# Mutating a nanobody against a Streptomyces sigma factor

The nanobody covered a mostly helical surface of its target, where phenylalanine, valine and leucine side chains lay among a histidine and several charged residues. The target was a sigma-70 family RNA polymerase sigma factor from Streptomyces.

Target sequence: MRRARISDIRIGFEAFCEANREPYVRYAEKWIDDLAEARRCVEAVFDALEPRWVSVLGTQSPAARVWKDLRAEAAHRTPDVGSPAGKFHAVLRDDQADIVLLHHDLRLPLERAARLMGLDRPIAQALLRGAERDLSERFEA

Starting nanobody: QVQLQESGGGLVQPGGSLRLSCAASGTNFDSLLMGWYRQAPGKERELVASILSPDFIKYAESVEGRFTISRDNVKNTLYLQMNSLKPEDTAMYYCRDLLDPSWGQGTQVTVSS

The two are predicted to dock like this:
């Protein structure tokens, strides 16, 4: 039974990685103008996550923890603010910039963007509306 | 980073229509918050319309219902369709990545009898 529990943990980790790999790469591409490097960014996040997976599962929102790691790794691989993600992060709070990129740029439904970021839907909706208001106010004369 | 070229301006009578174009090179519009500004003689530049996605489009009150912003991601081109033009719409029109401080040369629109 101990070996089955270890196998179940590994299967769960692999399922998490497979479910999130594509949208994580699409997000990383908004920071990194190179698909191969964006893929390496995401795999580096997963490689660092693997030994911590059990600990991360014990947190209130595992997706939110991994999302923060993804943003940090992508930003680290991007030395300036010239990327699309860098531009939005320069004028919005990080979580606002991310939900704008996921929903408006990548065209993900709000529910899917929320799940990727580890947010409840009402929190994600408030975050998106606040970001939209802040952008509108910033660029009105 | 992005090189933008405005075109499509000209002289038109009140009530007429024009379509402005903004061609981009060097990068794709998909991930940029884009907009059209205008500047009439002796006035400050003002934002006319902006677009990030079909669900994030904003218009100045003075042009709402008459102007339509759109983009063609295949042609990498931003458009401003201007209908029911008025003399007050006479200005130099500029396209811009709203998060980038640079300005192009613009395209002149003149609405007169």
């Amino acid at each position: 039974m101990r070996r089955a529990r270890i196998s179940d943990i590994r299967i769960g980790f692999e399922a998490f990685c497979e479910a999130n790999r594509e949208p994580y790469v699409r997000y990383a591409e908004k920071w990194i103008d190179d698909l191969a490097e964006a893929r390496r960014c995401v795999e580096a996040v997963f490689d660092a996550l693997e030994p911590r997976w059990v600990s991360v599962l014990g947190t209130q929102s595992p997706a939110a923890r991994v999302w923060k790691d993804l943003r940090a790794e992508a930003a680290h691989r991007t030395p300036d603010v010239g990327s699309p993600a860098g531009k939005f992060h320069a004028v919005l709070r990080d979580d606002q910039a991310d939900i704008v990129l996921l929903h408006h740029d990548l065209r993900l439904p709000l529910e899917r963007a929320a799940r990727l970021m580890g947010l409840d839907r009402p929190i994600a909706q408030a975050l998106l509306r606040g970001a939209e208001r802040d952008l509108s106010e910033r660029f009105e004369a | 980073q992005v090189q933008l070229q405005e075109s499509g301006g000209g002289l038109v009578q009140p009530g007429g229509s024009l379509r402005l174009s903004c061609a981009a090179s060097g990068t794709n519009f998909d991930s940029l918050l884009m907009g059209w500004y205008r500047q009439a003689p002796g006035k400050e530049r003002e934002l006319v319309a902006s677009i990030l996605s079909p669900d994030f489009i904003k218009y100045a009150e003075s042009v709402e219902g008459r102007f339509t912003i759109s983009r063609d991601n295949v042609k990498n081109t931003l458009y401003l369709q201007m209908n029911s033009l008025k003399p007050e719409d006479t200005a130099m029109y500029y396209c811009r990545d709203l998060l980038d401080p640079s300005w192009g040369q613009g395209t002149q629109v003149t609405v007169s009898s």

All structures were modelled, and every verdict on binding was predicted from those models rather than measured. Numbering ran sequentially along each chain, not by an antibody convention.

In the starting model, binder L33, L47, L98 and L99 gathered around target F139, while binder L52 and L99 touched target F88. CDR2 lay against target H104, and salt bridges joined binder D55 to target R107 and binder D97 to target K87. A script chose the mutations, applying each step to the running best.

## Step 1: S53L

S53L was predicted to impair binding severely, so the starting design remained the running best. In CDR2, the serine had hydrogen-bonded to target H104 and R107. Leucine, which has no hydroxyl, lay against target F88, V100, H104, E132 and L135, while neighbouring binder L52 lost target F88 and H104. The larger side chain may have gained its contacts by displacing that neighbour.

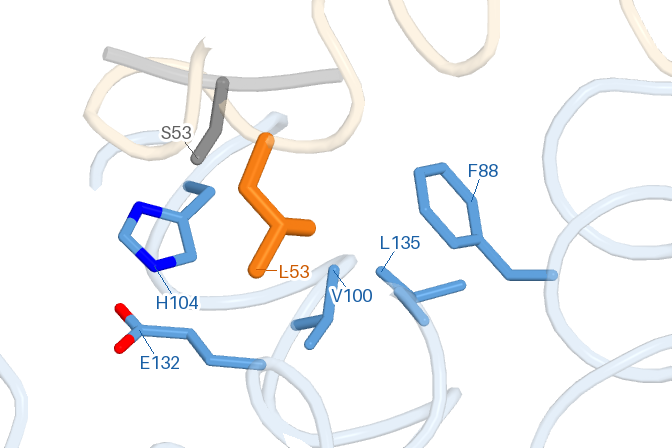
S53L near target F88, V100, H104, E132 and L135, with the old binder laid onto the new pose, the old side chain gray, the new one orange and target residues blue. The close-ups each come from a single predicted structure, whose polar contacts are dashed; some don't hold up in repeat predictions, and the text doesn't count them.

## Step 2: S31L+L33N+S53T

S31L+L33N+S53T came out far behind in the prediction and was dropped. In CDR1, S31 had touched target P84 and L33 had touched target F139, while S53 had supplied hydrogen bonds from CDR2. The mutant could not be placed reliably on the target. A polar asparagine beside an aromatic ring was one possible cost, but no mutation could be blamed individually.

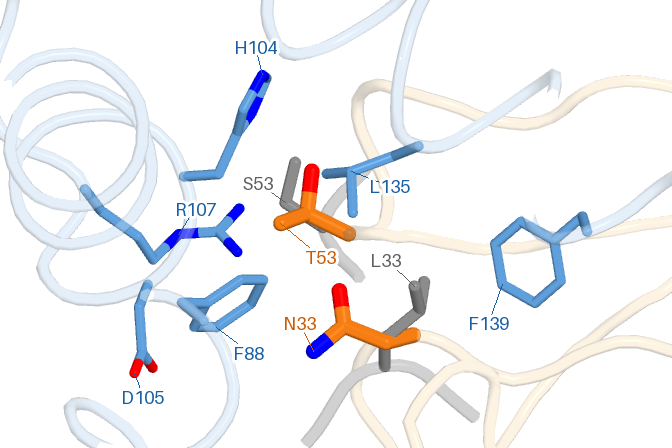
S53T and L33N with target F88, H104, D105, R107, L135 and F139.

## Step 3: N28H+L52V+P54L

With N28H+L52V+P54L the modelled interface improved, and this design became the running best. At CDR2 position 52, the shorter valine kept target F88 and exchanged target H104 for L135. Binder position 28 had no stable contact before or after, and L54 had none where the proline had grazed target R107.

The nanobody shifted. Its L33 moved from target F139 to K87 and F88, and the backbone of its L32 gained a hydrogen bond to target K87. Binder S53 gave up its original hydrogen bonds and bonded to the backbone of target H104. The gain may have come from this new seating, though the three mutations were not tested separately.

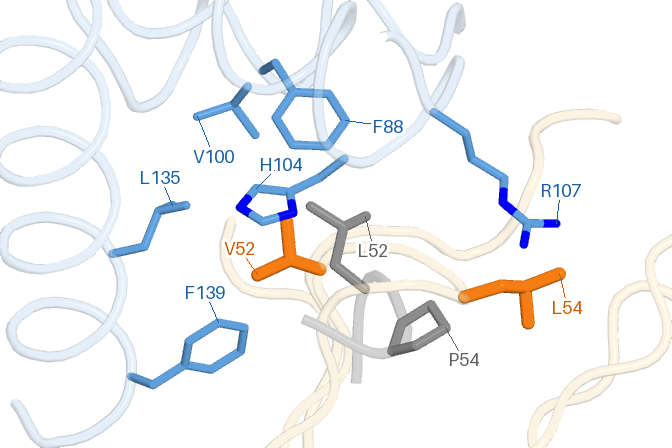
L52V and P54L with target F88, V100, H104, R107, L135 and F139.

## Step 4: L33V

L33V was predicted to be highly damaging and was not kept. The CDR1 leucine had rested on target K87 and F88, whereas valine met F88 and F139 in a shifted pose. Binder K58 gained a salt bridge to target E140, but the bond from the binder L32 backbone to target K87 disappeared. Valine was perhaps too short to support the earlier arrangement.

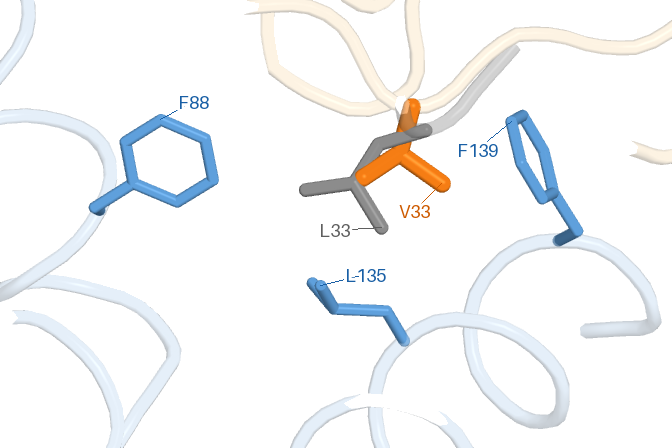
L33V with target F88, L135 and F139, the old binder laid onto the new pose.

## Step 5: L33F

The modelled interface deteriorated sharply with L33F, so leucine stayed. Phenylalanine retained target K87 and F88 and also reached V91, L135 and F139, yet binder L32 again lost its backbone bond to target K87. Since both a smaller and a larger hydrophobic residue broke that bond, shape seemed to matter more here than extra contact.

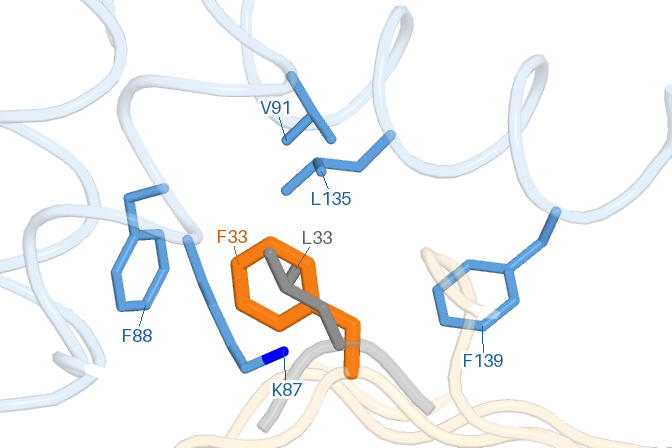
L33F among target K87, F88, V91, L135 and F139.

## Step 6: D30S+S53L+L98N

D30S+S53L+L98N fell far behind the running best in the prediction. Binder D30 had touched target P84, whereas serine only brushed K87. Binder L53 spread over target F88, V100, L101, H104 and D105 without the serine's hydrogen bond. In CDR3, N98 kept target F139 and replaced packing on R138 with a bond from its own backbone. The pose moved, and binder L32 lost its bond to target K87. Step 1 made S53L a suspect, although the others could have contributed.

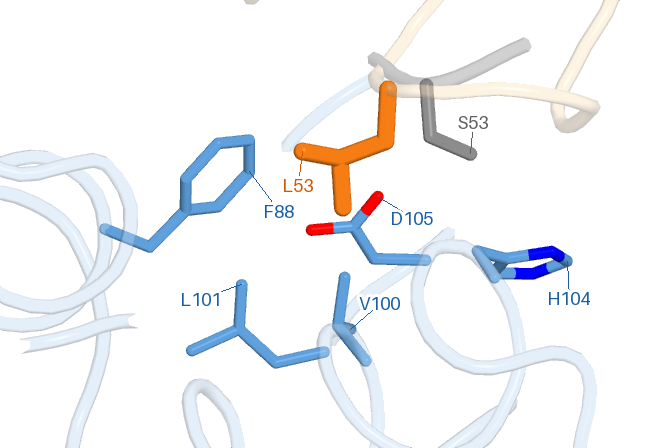
S53L with target F88, V100, L101, H104 and D105.

## Step 7: D55V

D55V was predicted to impair binding and was set aside. The CDR2 aspartate had formed a salt bridge with target R107. Valine touched target R107 and H104, but offered only hydrocarbon to the charged arginine. Either the lost charge or the lost polarity could have explained the result.

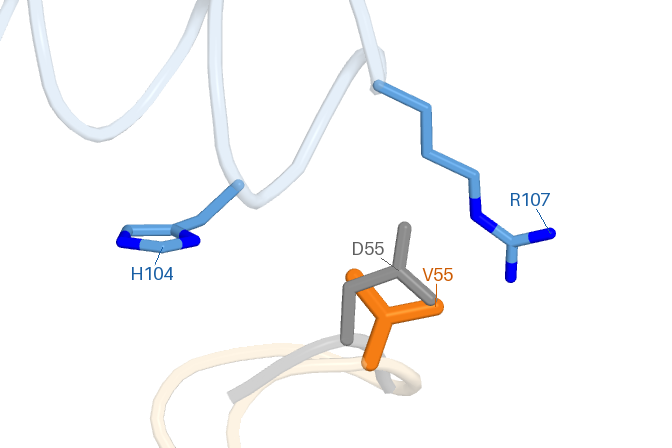
D55V beside target H104 and R107.

## Step 8: S53T

S53T came out ahead in the prediction and was carried forward in the running best. Threonine preserved the serine's hydrogen bond to the target H104 backbone and its packing on H104 and D105, and also reached target F88. Elsewhere, binder L33 and L98 gained target V91, and binder R96 bonded to the backbone of target A141.

An added methyl group with the hydroxyl retained apparently suited this partly polar, partly aromatic spot. The same mutation had been part of the failed combination in step 2, on a different background, which showed how little a joint result could say about one member.

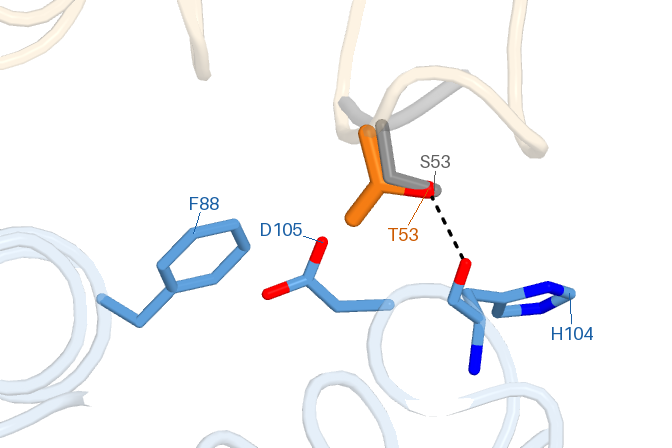
S53T with target F88, H104 and D105.

## Step 9: L98W

L98W was predicted to be severely damaging and was discarded. The CDR3 leucine had lain against target V91, R138 and F139. With tryptophan, no trustworthy arrangement of the complex emerged. The indole may have been too bulky for that space, but there were no new contacts to confirm this.

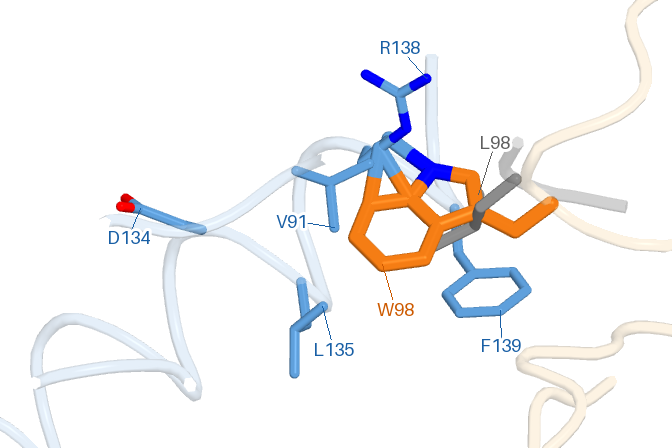
L98W with target V91, D134, L135, R138 and F139.

## Step 10: L32T+F56K+D97W

Under L32T+F56K+D97W the modelled interface deteriorated greatly, leaving the running best unchanged. Binder L32 had bonded to target K87 and touched F88, but threonine only skimmed them. Binder W97 lay against target K87 without the aspartate's salt bridge, while K56 kept the phenylalanine's contacts with target H104 and E132. Binder T53 also lost its hydrogen bond. Loosening the hold on target K87 from both CDR1 and CDR3 was a plausible cause, though not an isolated one.

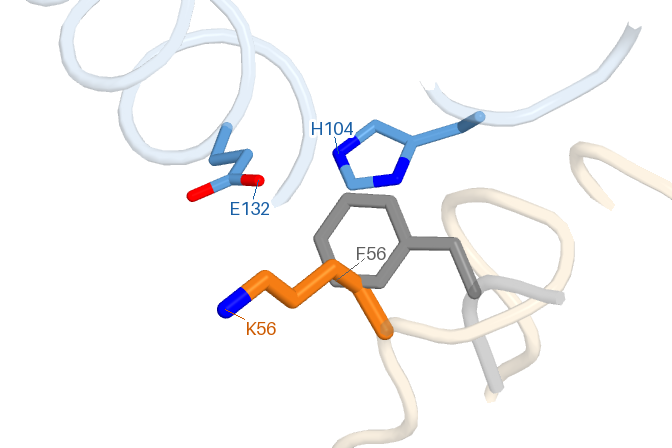
F56K beside target H104 and E132.

## Step 11: F56I

F56I came out behind in the prediction and was not retained. The CDR2 phenylalanine had spanned target H104 and E132, and isoleucine reached only H104. Binder T53 lost its bond to the target H104 backbone, and binder L98 lost target V91. Hydrophobicity alone seemed a poor substitute for the broad, flat ring.

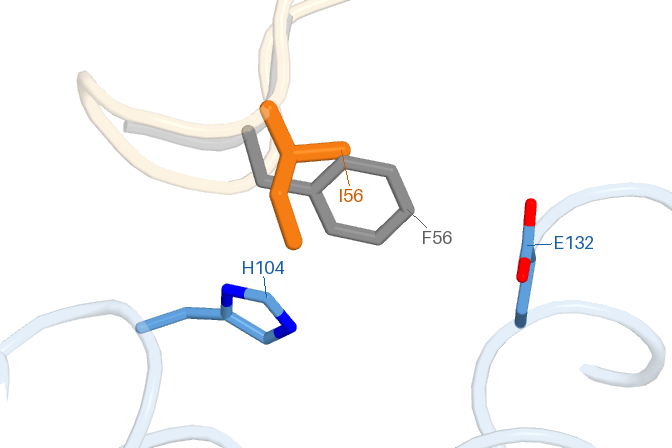
F56I with target H104 and E132.

## Step 12: S50K+T53M+R96S

S50K+T53M+R96S was predicted to impair binding greatly and went no further. Binder S50 had touched target F139, while T53 and R96 had bonded to the backbones of target H104 and A141, respectively. The mutant's position on the target was too uncertain to read contacts from. A long charged side chain at binder position 50 and the missing hydroxyl at 53 were both possible causes, as was the lost arginine.

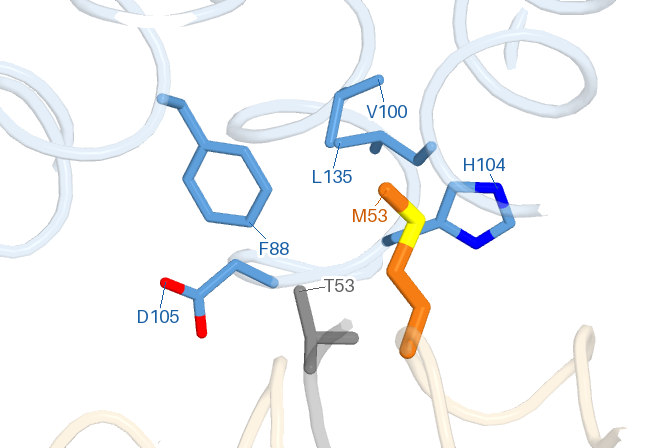
T53M with target F88, V100, H104, D105 and L135.

## Step 13: F56K

On its own, F56K was predicted to be damaging, so phenylalanine stayed. Lysine still touched target H104 and E132 and added a salt bridge to E132. However, binder T53 lost target F88, binder L98 lost target V91, and the binder D30 backbone lost a bond to target K87. As with isoleucine, contacts elsewhere suffered, suggesting that the ring helped to seat the nanobody in a way the new charge pair could not.

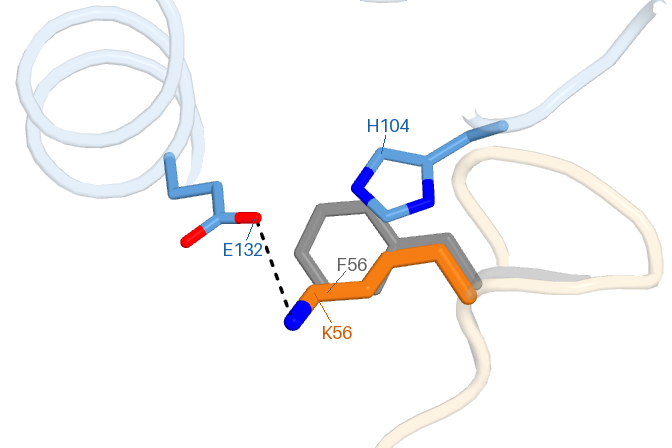
F56K with target H104 and E132.

## Step 14: D55Q

D55Q was predicted to be tolerated, finishing about level with the running best, which kept its aspartate. Glutamine remained against target R107 without a salt bridge. Read alongside D55V, which was tested on the previous running best, this suggested that polarity mattered more here than negative charge.

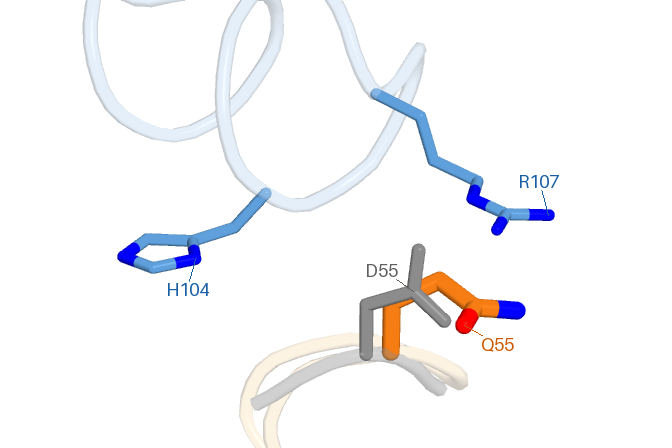
D55Q beside target H104 and R107.

## Step 15: S50L

S50L made the modelled interface deteriorate steeply and was dropped. Both serine and leucine at this CDR2 position touched target F139, so the local contact did not explain the result. CDR1 changed, however: its D30 and L32 lost their backbone bonds to target K87, while its H28 and S31 gained target P84. The extra bulk may have disturbed the fit some distance away.

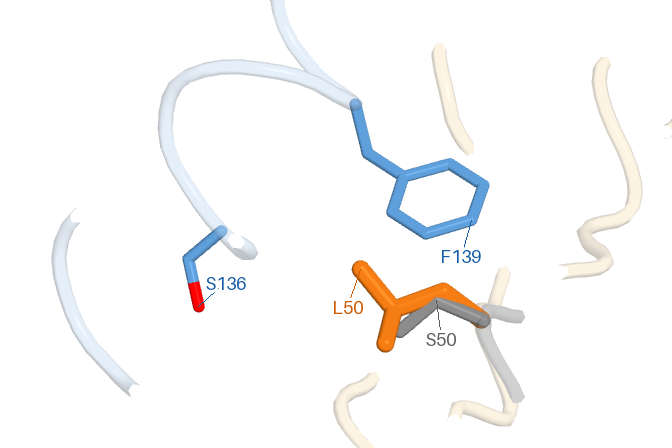
S50L with target S136 and F139.

## Step 16: G35S+S50D+F56Q

The prediction put G35S+S50D+F56Q far behind, and the running best stood. Binder G35 had grazed target F139, but serine made no lasting contact, and D50 barely reached the ring that S50 had touched. Binder Q56 lost target H104 while hydrogen-bonding to target S136 and the E132 backbone. The pose shifted, and framework residues Y37 and L47 both lost their contacts with target F139. A carboxylate near that ring may have been unfavorable, but its effect was not separated from the others.

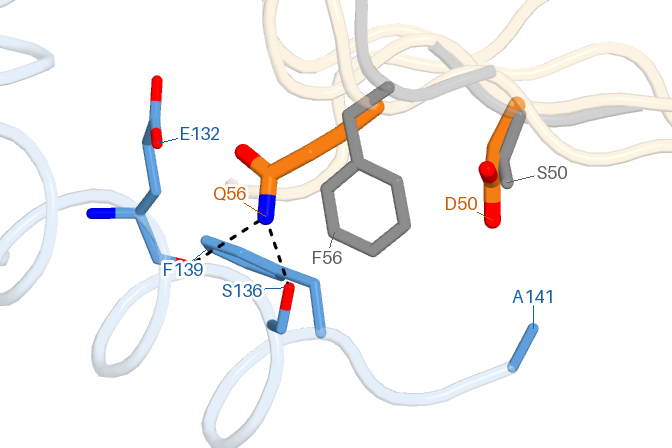
F56Q and S50D with target E132, S136, F139 and A141, the old binder laid onto the new pose.

## The overall best: N28H+L52V+S53T+P54L

The best design combined the mutations of steps 3 and 8. It was predicted to bind better than the starting nanobody, and its interface was modelled with confidence.

Final nanobody: QVQLQESGGGLVQPGGSLRLSCAASGTHFDSLLMGWYRQAPGKERELVASIVTLDFIKYAESVEGRFTISRDNVKNTLYLQMNSLKPEDTAMYYCRDLLDPSWGQGTQVTVSS

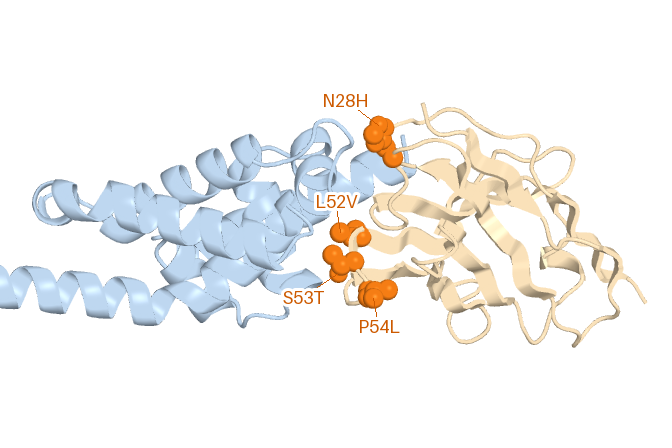
The whole final complex, with the target pale blue, the binder pale orange and side chains that differ from the start as orange spheres.

## What this target wanted from a binder

The predictions favored closely fitted hydrophobic side chains over target F88, V91, L135 and F139. Binder L33, V52 and L98 covered this patch, with a small serine at 50 and framework Y37 and L47 also meeting target F139. Target K87 was held by a salt bridge from binder D97 and by backbone bonds from binder D30 and L32, and every variant seen to lose the L32 bond fell far behind.

Around target H104 and R107, the predictions favored a small hydroxyl-bearing residue at binder position 53, preferably threonine, an aromatic ring at 56, and a polar residue at 55, either aspartate or glutamine. They disfavored leucine at 50 or 53, tryptophan at 98, valine at 55, and shrinking or enlarging L33. Added contacts, even salt bridges, did not improve predicted binding when they came at the expense of the backbone bonds to target K87.